# A minibinder for the SH2 domain of CSK

The target was the SH2 domain of the human tyrosine-protein kinase CSK, a member of a domain family that recognizes phosphorylated tyrosine.

Target sequence: WFHGKITREQAERLLYPPETGLFLVRESTNYPGDYTLCVSCDGKVEHYRIMYHASKLSIDEEVYFENLMQLVEHYTSDADGLCTRLIKPK

One side of the site was basic and polar, comprising Arg8, Arg26, Ser28, Asn30, Thr36, His47 and Arg49. Beside it, Tyr48, Ile59 and Gly81 offered a less polar surface. The remainder was largely acidic, with Asp60, Glu61 and Glu62 in one loop and Asp78 and Asp80 in another.

The binder was a helical minibinder of 68 residues, starting from this sequence: SEEELLEYYQKNDPPYSRILRQVAKIDPELAREVARRYVNDPGFREKLLRIFEAFDEEKRRRLAARSD

In silico complex, binder last:
Amino acid sequence: WFHGKITREQAERLLYPPETGLFLVRESTNYPGDYTLCVSCDGKVEHYRIMYHASKLSIDEEVYFENLMQLVEHYTSDADGLCTRLIKPK
Amino acid sequence: SEEELLEYYQKNDPPYSRILRQVAKIDPELAREVARRYVNDPGFREKLLRIFEAFDEEKRRRLAARSD
């Protein structure tokens, strides 16, 4: 599910055809050093910034993760502010 | 039975499971008391679900607005 440095538009094409909970992670183009969690919901793709700060990762600045695998595991069990739970990796 | 109702809500009511998980992080004994009251008090249950739904919707909107 990690695709490295791809554009927002490339991620949206990879998440086609739309399937709720289909997701990937890319490197952020707007925030170098951060990541973006891309999730398909209801025919749209949501792009959530994964902020990298003090060696921790966070989307909501409330829950913090040591790495991307822990982040994905959390949002697989609980949407916790995302449009849907993560269901299927692309 | 009370245990069966608790298991049913844990499986079929995601807001309930999230509420319990958050409370348990702070105080596991309080989480058990909240779970018991949630099952046995419809008024308490309705209020708690509305509070959680309002926070969940606000968080969902906040994260979506920060689109990257």

All structures and binding effects described here were computed, and none of the binders was made or assayed.

## The binder's helices and the surface around target Ser77

The first round changed binder leucine 48 to methionine, for a slight predicted gain. The starting design could not be placed reliably on the target, whereas this one could. Met48, in the fourth helix, made no lasting contact with the target, so contacts did not explain the gain. This variant became the best design so far.

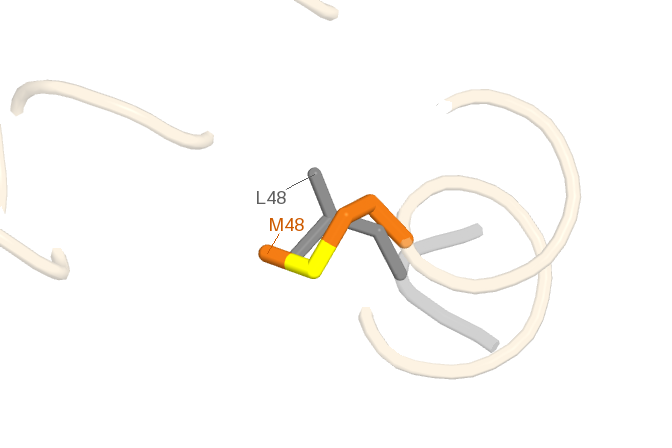
Leucine 48 to methionine, with the old side chain gray and the new one orange; target residues, blue in these close-ups, were too distant to draw here. In every panel, a dashed line is a polar contact in that particular model; only those that persist from model to model count as bonds in the text.

Round two combined glutamate 2 to aspartate, aspartate 27 to serine and arginine 50 to lysine, and the variant was predicted to bind worse. None of the original residues, in the first helix, a loop and the fourth helix respectively, had steadily touched the target. The binder's placement nevertheless became uncertain, for no evident reason, and the changes were dropped.

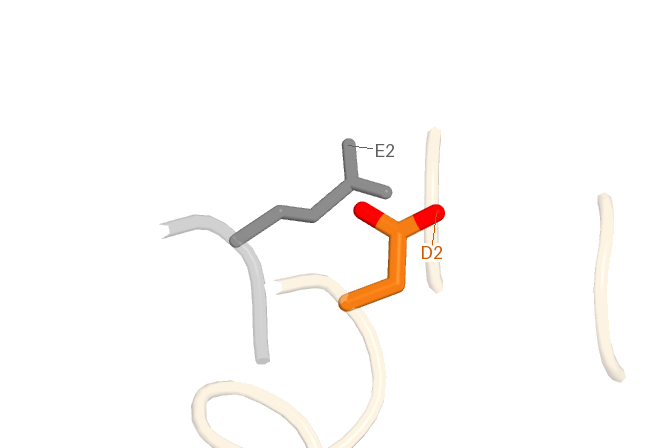
Glutamate 2 to aspartate, with the old binder laid onto the new pose and no target residue in range.

Changing leucine 20 to valine in round three left predicted binding about the same. Leu20, in the second helix, had no regular partner on the target, so its shortening removed no direct contact. The variant's pose was unreliable, and leucine stayed.

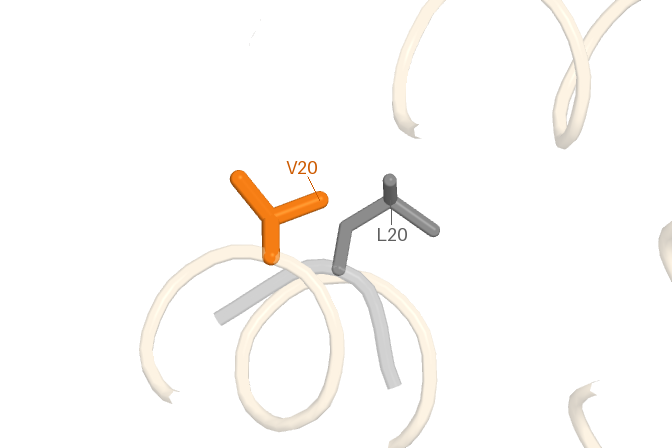
Leucine 20 to valine, with no target residue near enough to draw.

Round four brought together glutamate 7 to alanine, serine 17 to arginine and leucine 20 to valine. By the model, this design was about as likely to bind as the best so far. Positions 7 and 20 had no stable target contacts before or after, but the long Arg17 formed a hydrogen bond to target Ser77 that serine had not made.

Further along the second helix, binder Arg21 gained a salt bridge to target Glu62 and packed against Val63, while binder Gln22 hydrogen-bonded to Glu62. Binder Arg60 lost its contact with target Leu82. The added contacts brought no net benefit, and the changes were not kept.

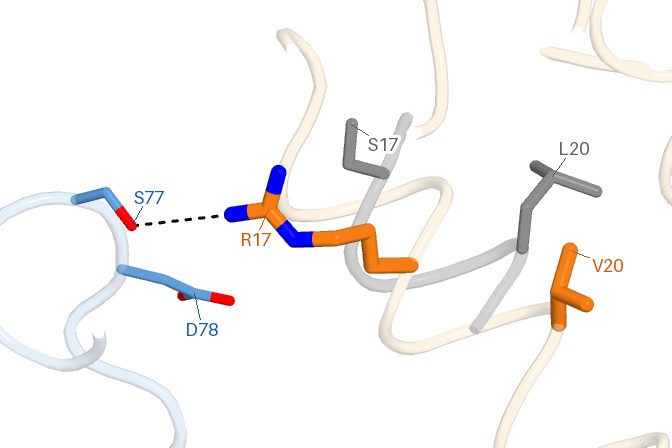
Serine 17 to arginine and leucine 20 to valine, with target Ser77 and Asp78.

## The basic pocket and the acidic loops

In round five, lysine 25 to glutamate, leucine 63 to serine and aspartate 68 to serine produced a predicted loss. Binder Lys25 had only grazed target Glu62, but Leu63 had rested against target Tyr48, Ile59, Asp60 and Gly81. Asp68, the binder's last residue, had occupied the basic pocket. Its backbone hydrogen-bonded to target Arg8, Arg26 and His47, its side chain to Ser28, Asn30 and Thr36, and it packed against Tyr31 and Arg49.

The variant had no dependable pose and was discarded. Aspartate had plausibly stood in for a phosphate, which neutral serine would do poorly. However, losing leucine's nonpolar bulk or putting an acid near target Glu62 could also have contributed.

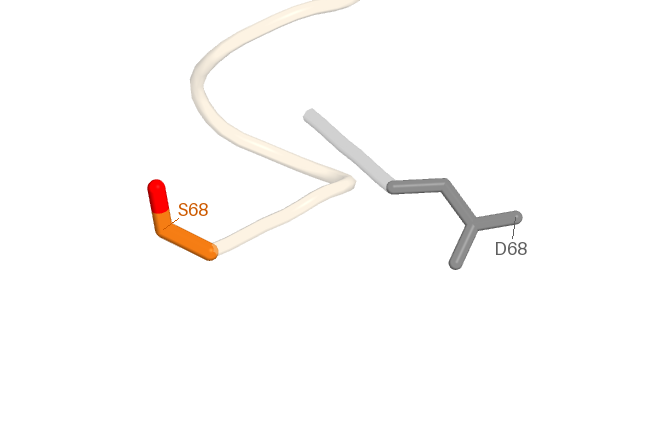
Aspartate 68 to serine, with the old binder superimposed on the new pose and no target residue close enough to show.

Round six changed serine 17 to arginine, alanine 54 to proline and arginine 61 to alanine, and the design was predicted to bind far better. Binder Arg17 again reached target Ser77, Arg21 engaged target Glu62 and Val63, and Gln22 bonded to Glu62. Binder Arg60 left target Leu82, and binder Arg62 lost a salt bridge to target Glu62. Positions 54 and 61, in the fourth helix, had no persistent target contact in either form.

Because the same new contacts had appeared without benefit in round four, Arg17 could not take sole credit. Proline, which tends to bend helices, or the removal of Arg61 may have adjusted the fit. Alternatively, the other changes in round four may have masked a benefit. All three changes entered the best design so far.

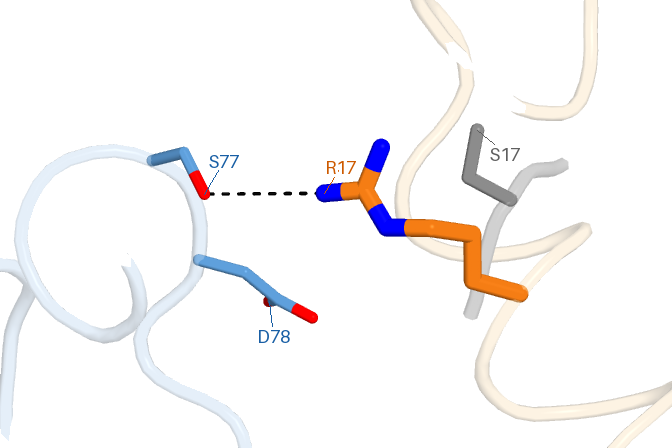
Serine 17 to arginine, beside target Ser77 and Asp78.

Arginine 18 to lysine, leucine 63 to threonine and aspartate 68 to glutamate followed in round seven, with a large predicted loss. Binder Arg18 had lain against target Asp78 and Asp80, forming a salt bridge with the former. Leu63 had covered the patch around target Tyr48, and Asp68 had filled the pocket. Although every charge was preserved, the variant could not be positioned with confidence and was rejected. Side-chain length and shape therefore seemed to matter at one or more of these positions.

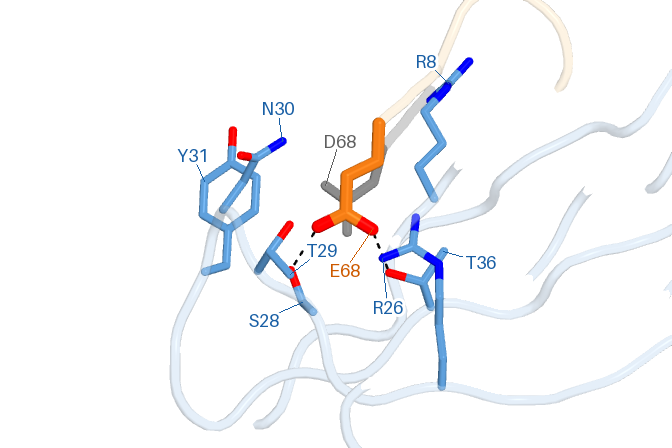
Aspartate 68 to glutamate, among target Arg8, Arg26, Ser28, Asn30 and Thr36.

Round eight changed asparagine 40 to threonine, arginine 50 to alanine and isoleucine 51 to arginine, making no appreciable difference to predicted binding. Neither the old nor the new residues, in the third and fourth helices, held on to the target. Elsewhere, binder Arg60 regained target Leu82 and binder Arg66 hydrogen-bonded to the backbone of target Ile59, apparently to little effect. The changes were set aside.

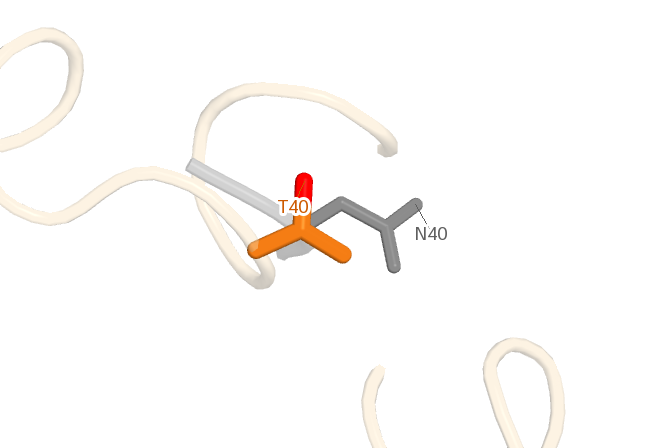
Asparagine 40 to threonine, with no target residue within drawing distance.

With proline 14 to tyrosine, arginine 60 to threonine and aspartate 68 to tryptophan, the design of round nine was far less likely to bind, by the model. Binder Pro14 had touched target Asp78, and binder Arg60 had lain against target Gly81 and Cys83. Bulky, uncharged tryptophan was probably unable to reproduce the hydrogen bonds of Asp68, although its effect could not be separated from the others. No reliable pose remained, and the variant was dropped.

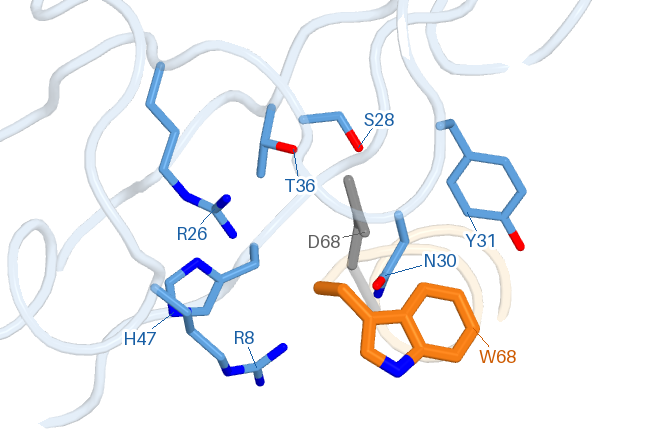
Aspartate 68 to tryptophan, with target residues including Arg8, Arg26, Tyr31 and His47.

## The binder's amino-terminal half and target Glu62

Round ten changed glutamate 4 to alanine, and predicted binding stayed level. Neither side chain at this first-helix position engaged the target, which probably explained the tolerance. Binder Arg60 recovered its contact with target Leu82, again without evident benefit, and Glu4 was retained.

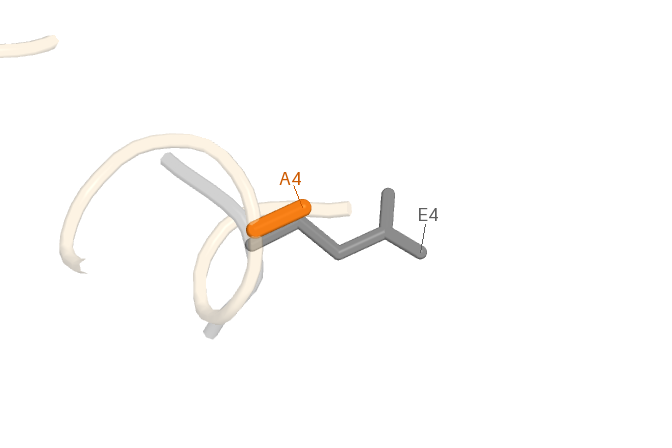
Glutamate 4 to alanine, with no target residue close enough to appear.

In round eleven, lysine 11 to arginine, glutamine 22 to glycine and phenylalanine 52 to glutamine gave a predicted gain. Binder positions 11 and 52 lacked steady target contacts before and after, while Gly22 gave up glutamine's hydrogen bond to target Glu62. That bond thus appeared dispensable, but the contacts did not account for the improvement. The three changes were carried forward together in the best design so far.

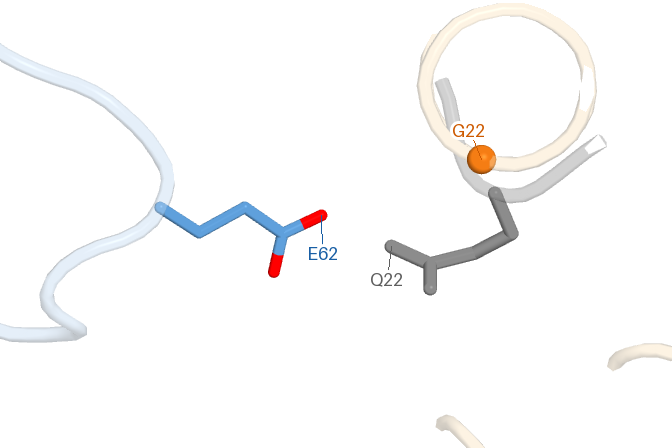
Glutamine 22 to glycine, with target Glu62.

Aspartate 27 to serine, tried alone in round twelve, was predicted to bind about equally well and was not adopted. This binder loop position had no consistent target partner with either residue. The result hinted that the loss in round two had involved the other changes, although the surrounding sequence now differed.

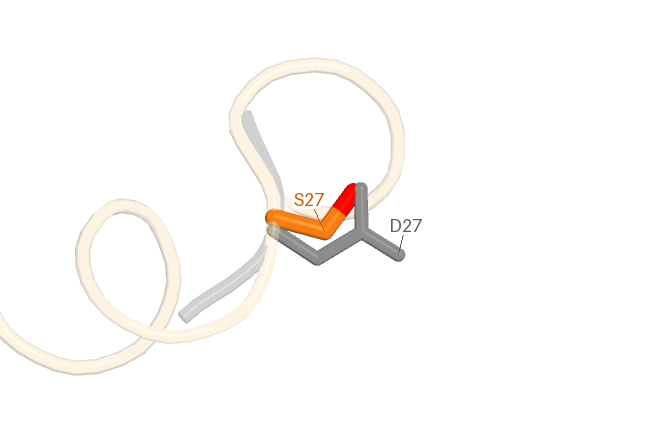
Aspartate 27 to serine, with no target residue in range.

## From the acidic loops to target Tyr48 and the pocket

Round thirteen combined proline 14 to aspartate, lysine 25 to histidine and arginine 66 to asparagine, and the variant was predicted to bind far worse. In the best design so far, Pro14 packed against target Asp78, while Lys25 and Arg66 formed salt bridges with target Glu62 and Glu61 respectively. Adding an acid and removing two positive charges probably spoiled the match to this acidic surface. The binder's placement became uncertain, and the changes were discarded.

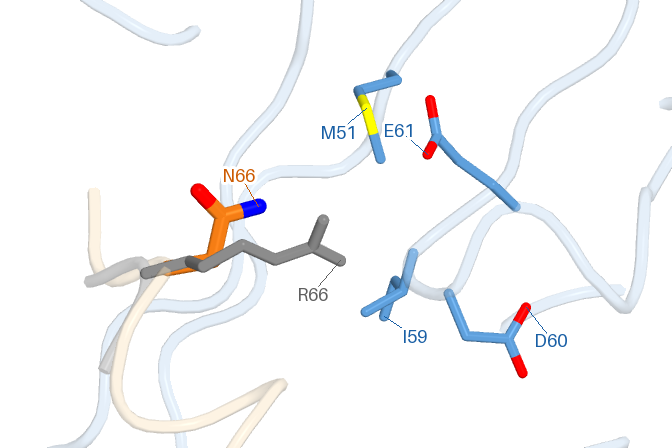
Arginine 66 to asparagine, with target Met51, Ile59, Asp60 and Glu61.

Round fourteen changed arginine 60 to lysine, leucine 63 to valine and aspartate 68 to leucine, at a large predicted loss. Binder Lys60 preserved the contact with target Gly81. The shorter Val63 still touched target Tyr48 and Gly81 but no longer reached Ile59 or Asp60. Leu68 kept only the backbone hydrogen bonds to target Arg8 and His47, losing the bonds to Arg26, Ser28, Asn30 and Thr36 along with the surrounding packing.

Binder Ser67 exchanged its bond to target Arg8 for contacts with the His47 backbone and Tyr48. Binder Arg66 settled against target Glu61, and binder Lys59 stopped packing against target Asp80. The lost pocket bonds and reduced packing at position 63 were the likeliest causes of the decline, and the variant was not kept.

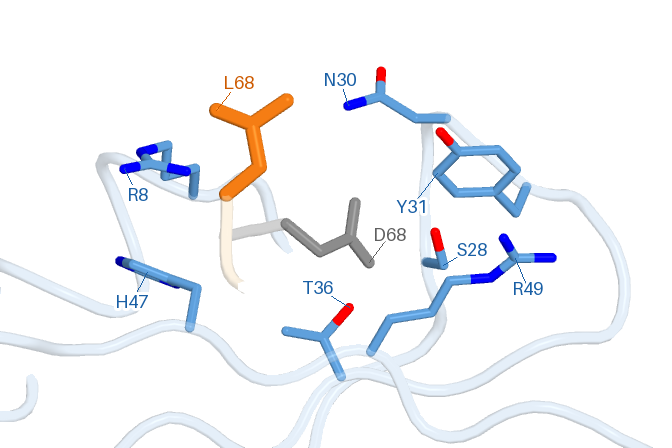
Aspartate 68 to leucine, with target residues including Arg8, Ser28, Asn30, Thr36 and His47.

## The interface as a whole

The best design overall came from round eleven and differed from the start by Arg11, Arg17, Gly22, Met48, Gln52, Pro54 and Ala61. It was predicted to bind far better than the starting design, with moderate confidence in the modelled interface.

Final sequence: SEEELLEYYQRNDPPYRRILRGVAKIDPELAREVARRYVNDPGFREKMLRIQEPFDEEKRARLAARSD

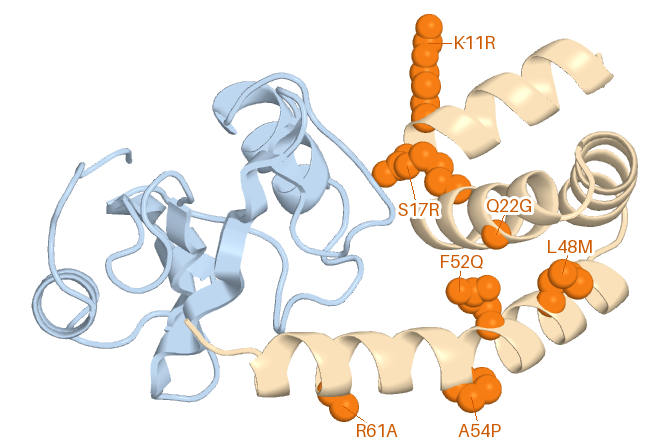
The final complex, with the target pale blue, the binder pale orange and side chains that differed from the start as orange spheres.

The predictions favored a binder ending in a short acidic residue, Asp68, in the basic pocket, with neighboring Ser67 bonded to target Arg8. They also favored a nonpolar side chain with leucine's reach at position 63, against target Tyr48 and Ile59. Positive side chains suited the target's acidic loops: binder Arg18 paired with Asp78, Arg21 with Glu62 and Asp80, Lys25 with Glu62, Lys59 with Asp60, Glu62 and Asp80, and Arg66 with Glu61. Binder Pro14, Arg17 and Arg60 added contacts to target Asp78, Ser77 and Gly81 respectively.

The predictions disfavored designs that replaced Asp68, even with glutamate, shortened Leu63, or made the surface facing the acidic loops less positive. Each of these preferences was inferred from changes made in groups, so the contribution of any single residue remained uncertain.